# Substitutions in a minibinder directed at an ANTAR domain-containing protein

The target is an ANTAR domain-containing protein from Geodermatophilaceae, and the sequence used may represent one domain of it. The site is mostly helical and combines nonpolar side chains with acidic and basic ones.

Target sequence: MSSSTLPRHRTRPRSASPTDAERVAALEAEVDQLRTAMASRACIEQATGILMLLTTCTDRAAFDLLAHISGHTHRKVRDIADELTRSASGVAELPADVCAILRDACPPGGR

Starting minibinder, 67 residues in three helices: MSRRERKQARRYRRAIRRILRDARRDGGASPAAIAQAFDLLLDFIDEHLGEPDEARELLDAIREAAR

A model of the two together, with the target as the first chain:
Amino acid sequence: MSSSTLPRHRTRPRSASPTDAERVAALEAEVDQLRTAMASRACIEQATGILMLLTTCTDRAAFDLLAHISGHTHRKVRDIADELTRSASGVAELPADVCAILRDACPPGGR
Amino acid sequence: MSRRERKQARRYRRAIRRILRDARRDGGASPAAIAQAFDLLLDFIDEHLGEPDEARELLDAIREAAR
């Protein structure tokens, strides 16, 4: 039964496995993916907070609104969050379709 | 929502909950696990917007695990 396979150390090896450079590149790509994913958390939390302020609604309602805007405008949540952040900082105005949805969702003294 | 979209939604939901379950079993969610769960949640929203309450429940679960 069992046979052991010893790593060959002194045969005619060209390192057939991924090179160290390829391994480093793969690790760097993974780090970039994780960095992007961490930005996803910030994206959702910031957008939700801004929407709560703009529409005077609960955290849960603000998140539902964010998802609704994404589906209706065909914009990704990350892009909507960027627009909200830029608008909140005075750098840009919100796209008209996003503004229209927020106006309908926000009942400021009425509607 | 189509049958294909419902299957896709279930796959995302299961993937996120698996990440959170594994993190709880391992004594807490690492920042990387939380980040991956948020990234999947964004994809879930971007591809499947027919059930906002499911997305909200997933968000609540991720936030709870991140505390």

All structures and effects on binding described here are computed, and none has been measured.

Binder helix 2 lies across target Ala37, Ser40, Arg41 and Ile44 and reaches Lys76, Val77 and Arg78. Binder helix 3 faces target Asp59, Arg60, Phe63 and Asp64. Every substitution is in the binder, and each variant is built on and compared with the baseline, the best design up to that point.

## Position 56 and the contact faces of helices 2 and 3

The first variant carries R56K in helix 3. Judged against the baseline, its predicted hold on the target is looser. Binder Arg56 rests against target Arg60, Phe63 and Asp64, forming a salt bridge with Asp64. Lysine keeps the charge but lacks the flat guanidinium group, which may matter for packing, although the variant cannot be placed reliably enough to show this.

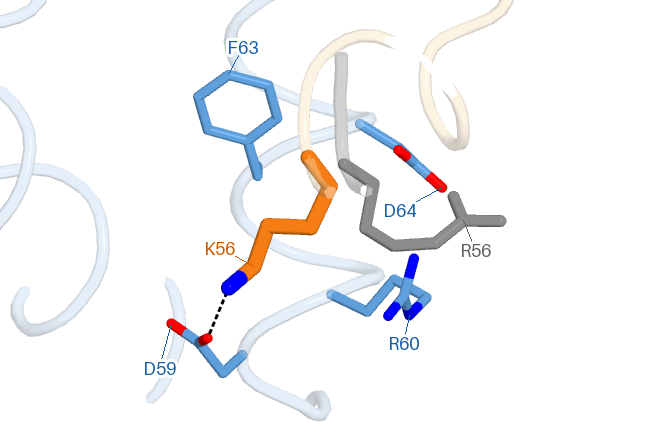
R56K beside target Asp59, Arg60, Phe63 and Asp64, with the old side chain in gray, the new one in orange and target residues in blue. In every panel, a dashed line is a polar contact in that particular model; the text follows the consensus of the predictions, so the two can differ.

Together, Q36F, D39F, D46G and L49Y push predicted binding downward. Binder Gln36 and Leu49 contribute little contact, but Asp39 hydrogen-bonds to target Ser40 and pairs with Arg78, while binder Asp46 hydrogen-bonds to the backbone of target Val77. Neither phenylalanine nor glycine has a side chain that can do so. This is a plausible cause, though the new binding mode is uncertain.

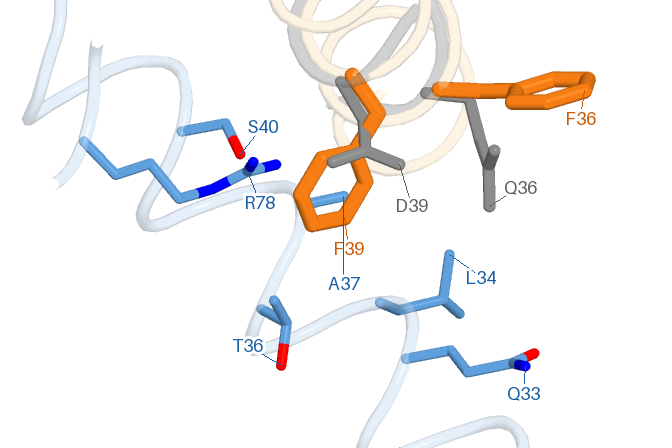
D39F and Q36F, overlaid on the baseline pose, with target Gln33, Leu34, Thr36, Ala37, Ser40 and Arg78.

After R56E, the binder is predicted to hold the target more loosely than the baseline does. Glutamate might relieve the repulsion between binder Arg56 and target Arg60, but it also exchanges the salt bridge with target Asp64 for a like charge. No dependable pose emerges, and reversing the charge appears to be a poor match for this mixed surface.

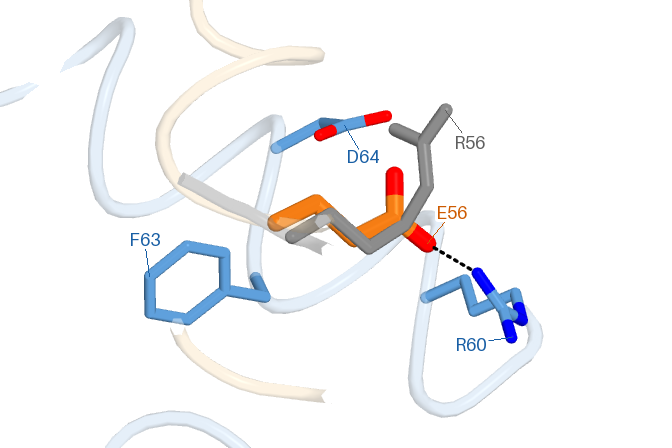
R56E with target Arg60, Phe63 and Asp64.

Introduced into helix 2, Q36D, F38Q, L41Q and I45T are a predicted setback for binding. In the baseline, binder Phe38 and Leu41 both meet target Ile44, and binder Ile45 sits against target Phe63, Ala67 and Val77. The new contacts are unresolved, but making all three positions polar probably leaves this hydrophobic surface poorly covered.

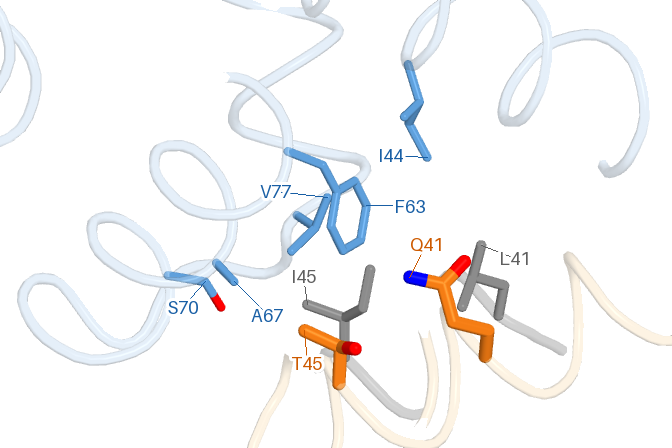
I45T and L41Q with target Ile44, Phe63, Ala67, Ser70 and Val77.

The variant combining A35L, L42S, A55S and L59E has a looser modelled hold than the baseline. Binder Ala35 lies against target Ala37 and Met38, binder Leu42 spans target Ile44 and Val77, and binder Ala55 and Leu59 contact target Phe63. Crowding at position 35 or polarity at the other three could be responsible, and no reliable structure distinguishes them. The starting design remains the baseline.

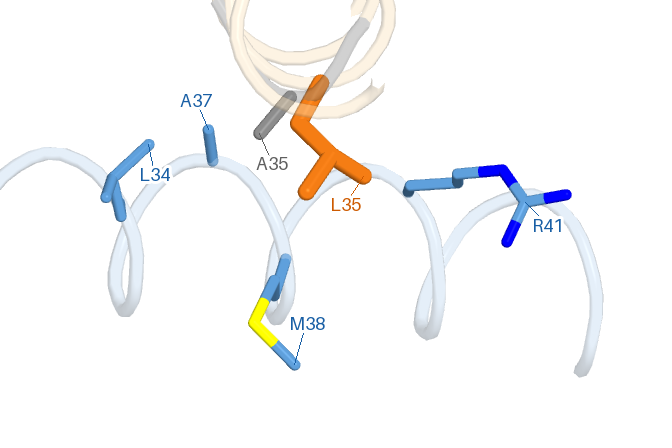
A35L with target Leu34, Ala37, Met38 and Arg41.

On its own, R56F pushes predicted binding upward. Binder Phe56 keeps the packing against target Arg60 and Phe63, giving up both the Asp64 salt bridge and the repulsion from Arg60. Target Arg60 also switches its salt bridge from binder Asp60 to binder Asp53. Taken with the lysine and glutamate results, this suggests that the position prefers a broad, flat, uncharged side chain. R56F is carried forward.

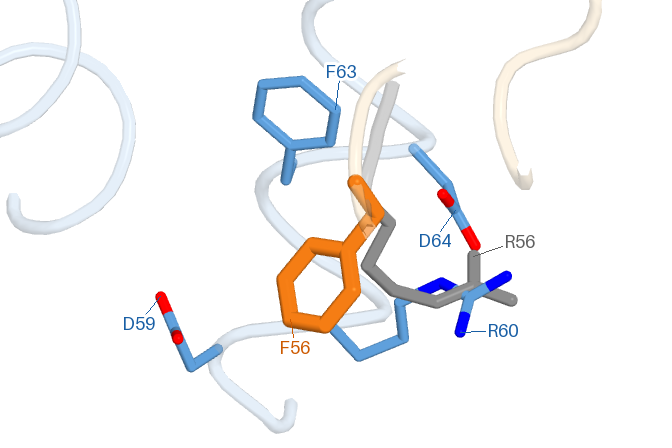
R56F with target Asp59, Arg60, Phe63 and Asp64.

## The surface around target Ser40, Ile44 and Phe63

After L42Q and H48N, the binder is expected to hold on far more loosely than the new baseline. Binder Leu42 nestles among target Ser40, Cys43, Ile44, Val77 and Arg78, and binder His48, in the loop after helix 2, touches target Ser70. Burying an amide in place of the leucine is likely to be costly, but the pose is undetermined and the loop substitution may contribute.

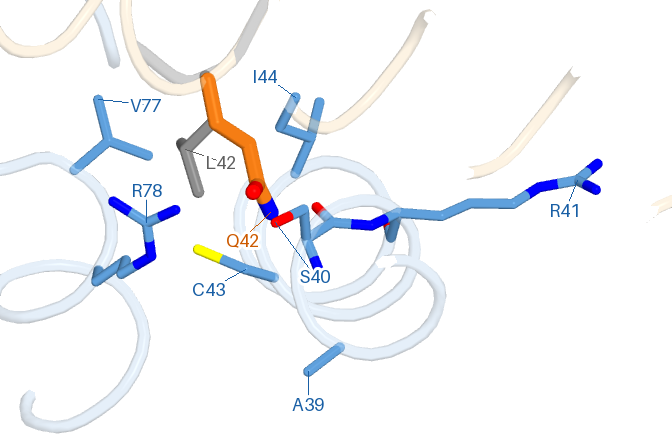
L42Q, overlaid on the baseline pose, with target Ser40, Cys43, Ile44, Val77 and Arg78.

In combination, K7M, Q8F, F38I and H48D drive computed binding sharply downward. The two helix 1 residues have no persistent target contact, whereas binder Phe38 lies on target Ser40 and Arg41, and binder His48 on target Ser70. The variant has no trustworthy placement. A shorter, branched isoleucine may fail to cover the surface under the ring, and the new loop charge may add to the loss.

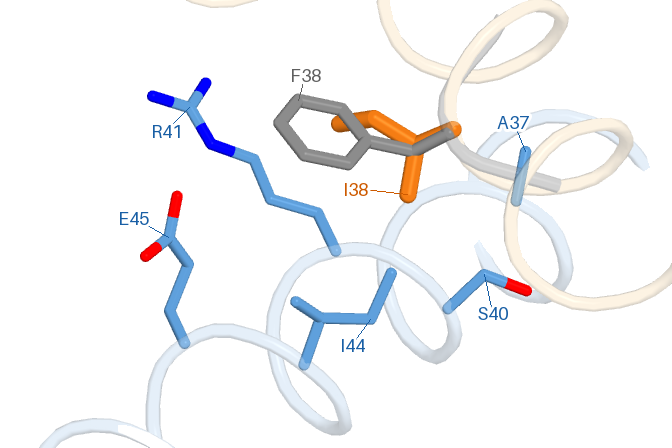
F38I, overlaid on the baseline pose, with target Ala37, Ser40, Arg41, Ile44 and Glu45.

Introduced together, A35N, F38M, H48L and L59Q are a large predicted setback. All four alter residues that touch the target, at Ala37, Ser40 and Arg41, Ser70, and Phe63, respectively. The binder loses a rigid ring at position 38 and gains amides at two nonpolar contacts. Any of these could matter, and the resulting contacts cannot be assigned.

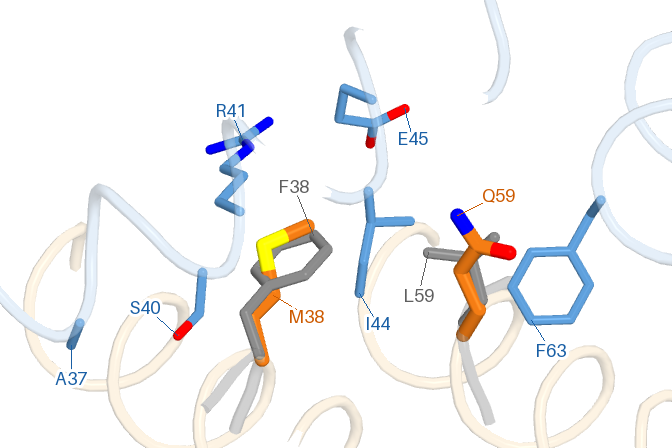
F38M and L59Q, overlaid on the baseline pose, with target Ser40, Arg41, Ile44, Glu45 and Phe63.

With A35I, F38L, D39Q and L59W, the predicted hold is far looser than that of the baseline. Glutamine cannot reproduce the salt bridge from binder Asp39 to target Arg78, and leucine removes the ring beside target Arg41. The larger residues at binder positions 35 and 59 may crowd target Ala37 and Phe63. The geometry is uncertain, but hydrophobic character alone seems insufficient to rescue this combination.

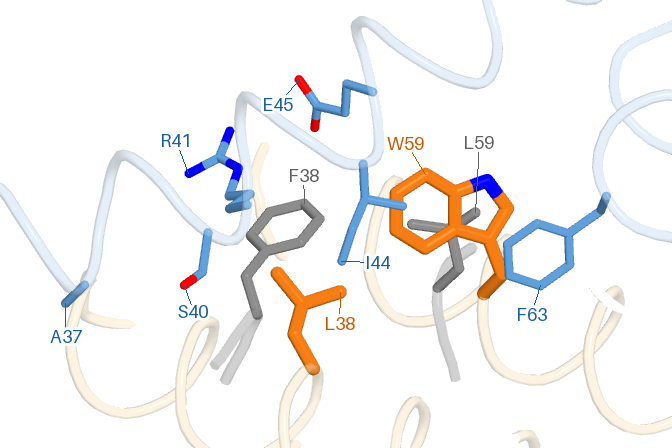
L59W and F38L with target Ala37, Ser40, Arg41, Ile44, Glu45 and Phe63.

Collectively, Q8N, R18Q, F56R and D60R send predicted binding steeply downward. Of the replaced residues, only binder Phe56 makes consistent contact, with target Arg60 and Phe63. Restoring arginine reverses the earlier gain, and a second arginine one turn away could add repulsion from target Arg60, although no settled pose confirms this. The baseline still carries R56F alone.

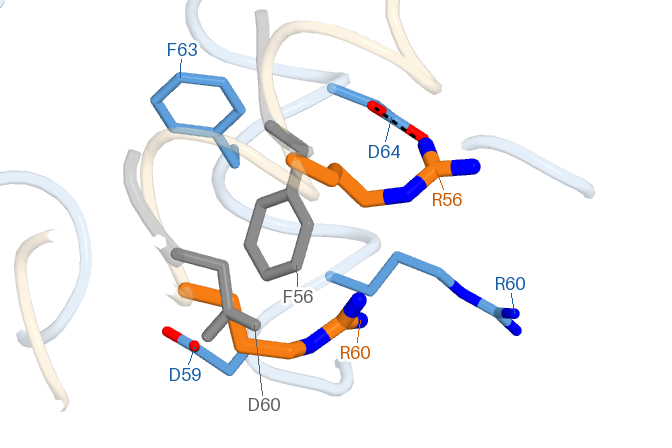
F56R and D60R with target Asp59, Arg60, Phe63 and Asp64.

After L42I, the binder is predicted to hold the target more tightly than the baseline does. Binder Ile42 retains contact with target Ser40, Cys43, Ile44 and Arg78 but loses Val77, while binder Phe38 now reaches target Ile44. Because the two side chains are equal in size and both nonpolar, the gain presumably comes from shape, with branching nearer the backbone letting helix 2 settle differently. L42I is retained.

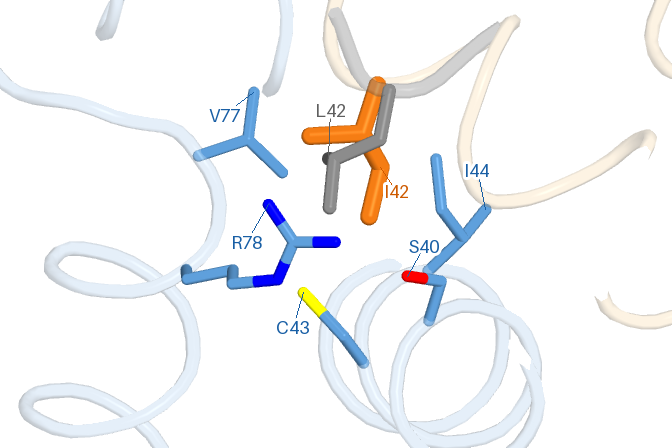
L42I with target Ser40, Cys43, Ile44, Val77 and Arg78.

Introduced into this binder, R3L, F38I, I42D and F56R are a major setback for modelled binding. Binder Arg3 has no lasting target contact, but the other three residues supply packing around target Ile44 and Phe63. No clear pose is obtained. Removing two rings while placing a carboxylate at a largely nonpolar contact offers several possible causes, which this variant cannot separate.

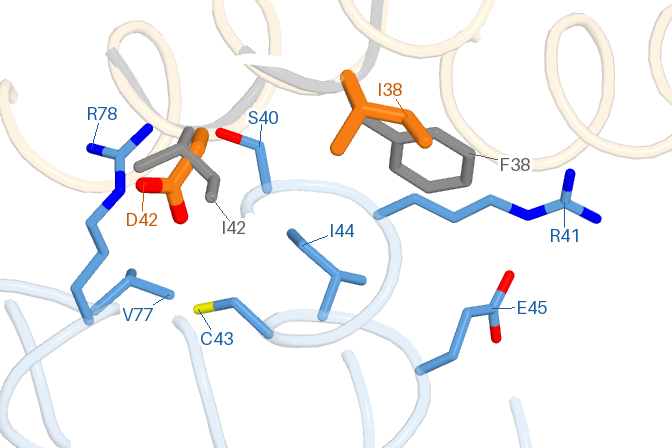
F38I and I42D, overlaid on the baseline pose, with target Ser40, Arg41, Cys43, Ile44, Val77 and Arg78.

## Helix 2 and the adjoining loop

Judged against the baseline, the variant with F38Y and L49P has a firmer predicted hold. Binder Tyr38 preserves the ring contacts with target Ser40, Arg41 and Ile44 and adds packing and a hydrogen bond with Glu45. In the loop, binder Pro49 meets target Gly71, where leucine had no stable contact. The hydroxyl suits a carboxylate partner and proline may stiffen the loop, so either could account for the gain. Both are carried forward.

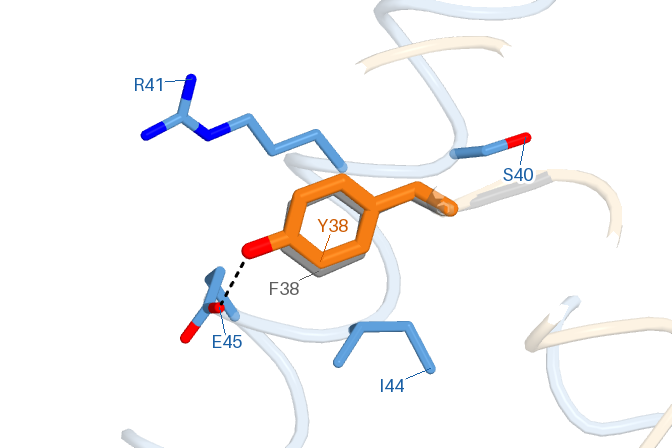
F38Y with target Ser40, Arg41, Ile44 and Glu45.

By itself, A35G moves predicted binding upward. Binder Ala35 presses on target Ala37, whereas the glycine only grazes target Ala37 and Ser40. The contacts do not explain the improvement, though removing the methyl group may ease the approach of the two helices. A35G joins the baseline.

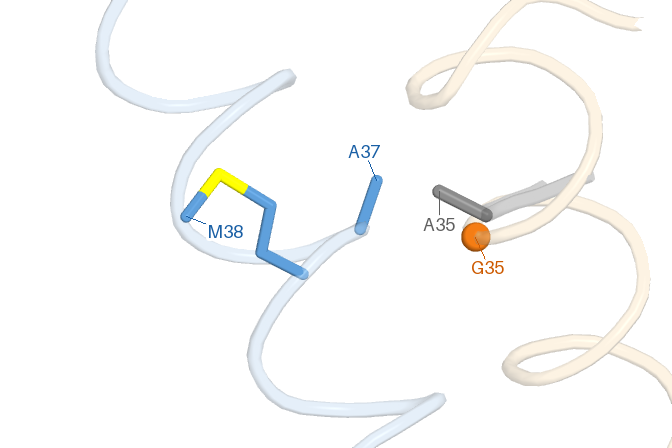
A35G with target Ala37 and Met38.

## Helix 3 and the ends of helix 2

After F56W, the binder is predicted to hold on about as tightly as the baseline does. Tryptophan keeps the contacts of binder Phe56 with target Arg60 and Phe63 and extends to Asp59. Either aromatic ring appears adequate, and the extra surface brings no evident advantage. The baseline keeps Phe56.

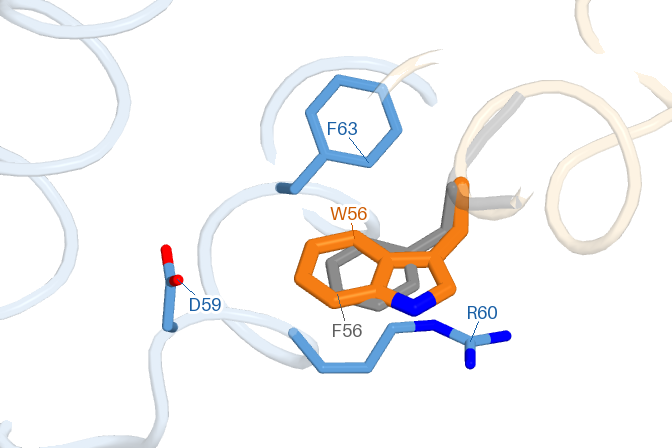
F56W with target Asp59, Arg60 and Phe63.

Introduced as a group, A32V, A33E, P52S and A55G are a predicted improvement for binding. Binder Val32 rests on target Gln33 and Leu34, where alanine made only glancing contact, and binder Glu33 has no regular partner. In helix 3, the marginal contacts of Pro52 give way to a hydrogen bond from Ser52 to target Asp64, while binder Gly55 largely withdraws from target Phe63.

Elsewhere, binder Leu41 gains contact with target Phe63 and binder Phe56 with target Asp59, although binder Asp53 now approaches the like charge of target Asp64. The interface may have reseated slightly, but no single substitution can be credited. All four are kept.

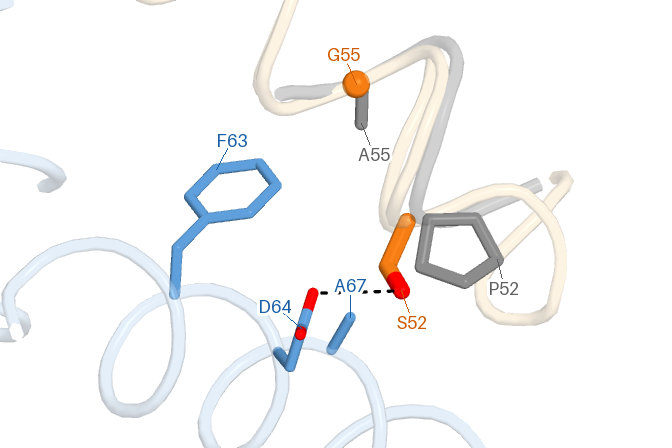
P52S and A55G with target Phe63, Asp64 and Ala67.

The variant carrying Y38Q and D46W has a far looser predicted hold than the baseline. Binder Tyr38 provides a ring against target Arg41 and Ile44 and a hydrogen bond to Glu45. Binder Asp46 lies against target Lys76 and Val77 and bonds to the Val77 backbone. Glutamine lacks the ring, and tryptophan cannot stand in for a small hydrogen-bond acceptor. With the new arrangement unresolved, either loss could dominate, and neither substitution is kept.

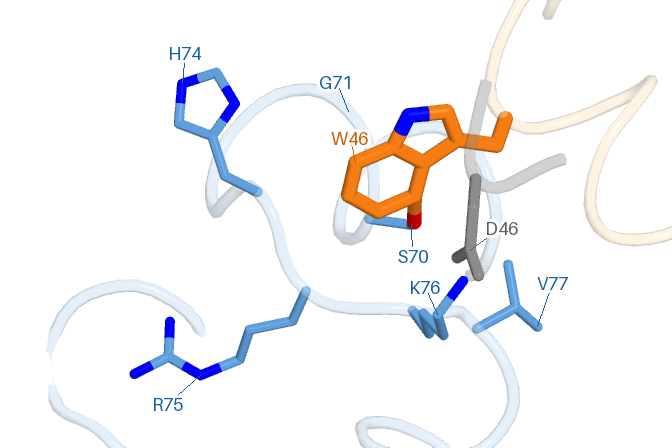
D46W with target Ser70, Gly71, His74, Arg75, Lys76 and Val77.

## The assembled interface

The best design carries A32V, A33E, A35G, F38Y, L42I, L49P, P52S, A55G and R56F. It is predicted to bind far better than the starting design, and its interface is modelled with confidence.

Best design: MSRRERKQARRYRRAIRRILRDARRDGGASPVEIGQAYDLLIDFIDEHPGESDEGFELLDAIREAAR

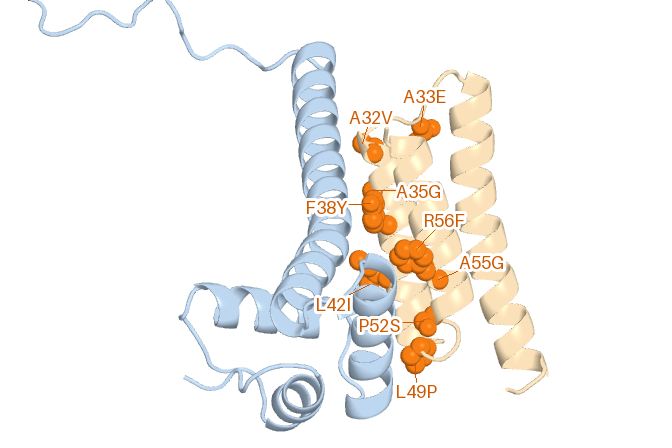
The whole final complex, with the target in pale blue, the binder in pale orange and side chains that differ from the start as orange spheres.

The predictions favor a nonpolar center, in which binder Leu41, Ile42, Ile45 and Leu59 cover target Ile44, Phe63 and Val77, with isoleucine preferred to leucine at position 42. Aromatic residues flank this center. Binder position 56 suits phenylalanine or tryptophan against target Arg60 and Phe63, and tyrosine at binder position 38 combines packing with a hydrogen bond to target Glu45. Glycine is preferred to alanine at binder position 35.

Around the center, the favored design pairs binder Asp39 with target Arg78, binder Asp46 with the target Val77 backbone, binder Asp53 with target Arg60, and binder Arg63 with target Glu45 and Asp59. Binder Val32, Pro49 and Ser52 add peripheral contacts, although their benefit, like that of Tyr38, is seen only in combination.

The predictions argue most directly against arginine, lysine or glutamate at binder position 56. With less certainty, because these substitutions occur in groups, they also disfavor polar residues in the nonpolar center, loss of the ring at position 38, added bulk at position 35, and removal of the aspartates at positions 39 and 46.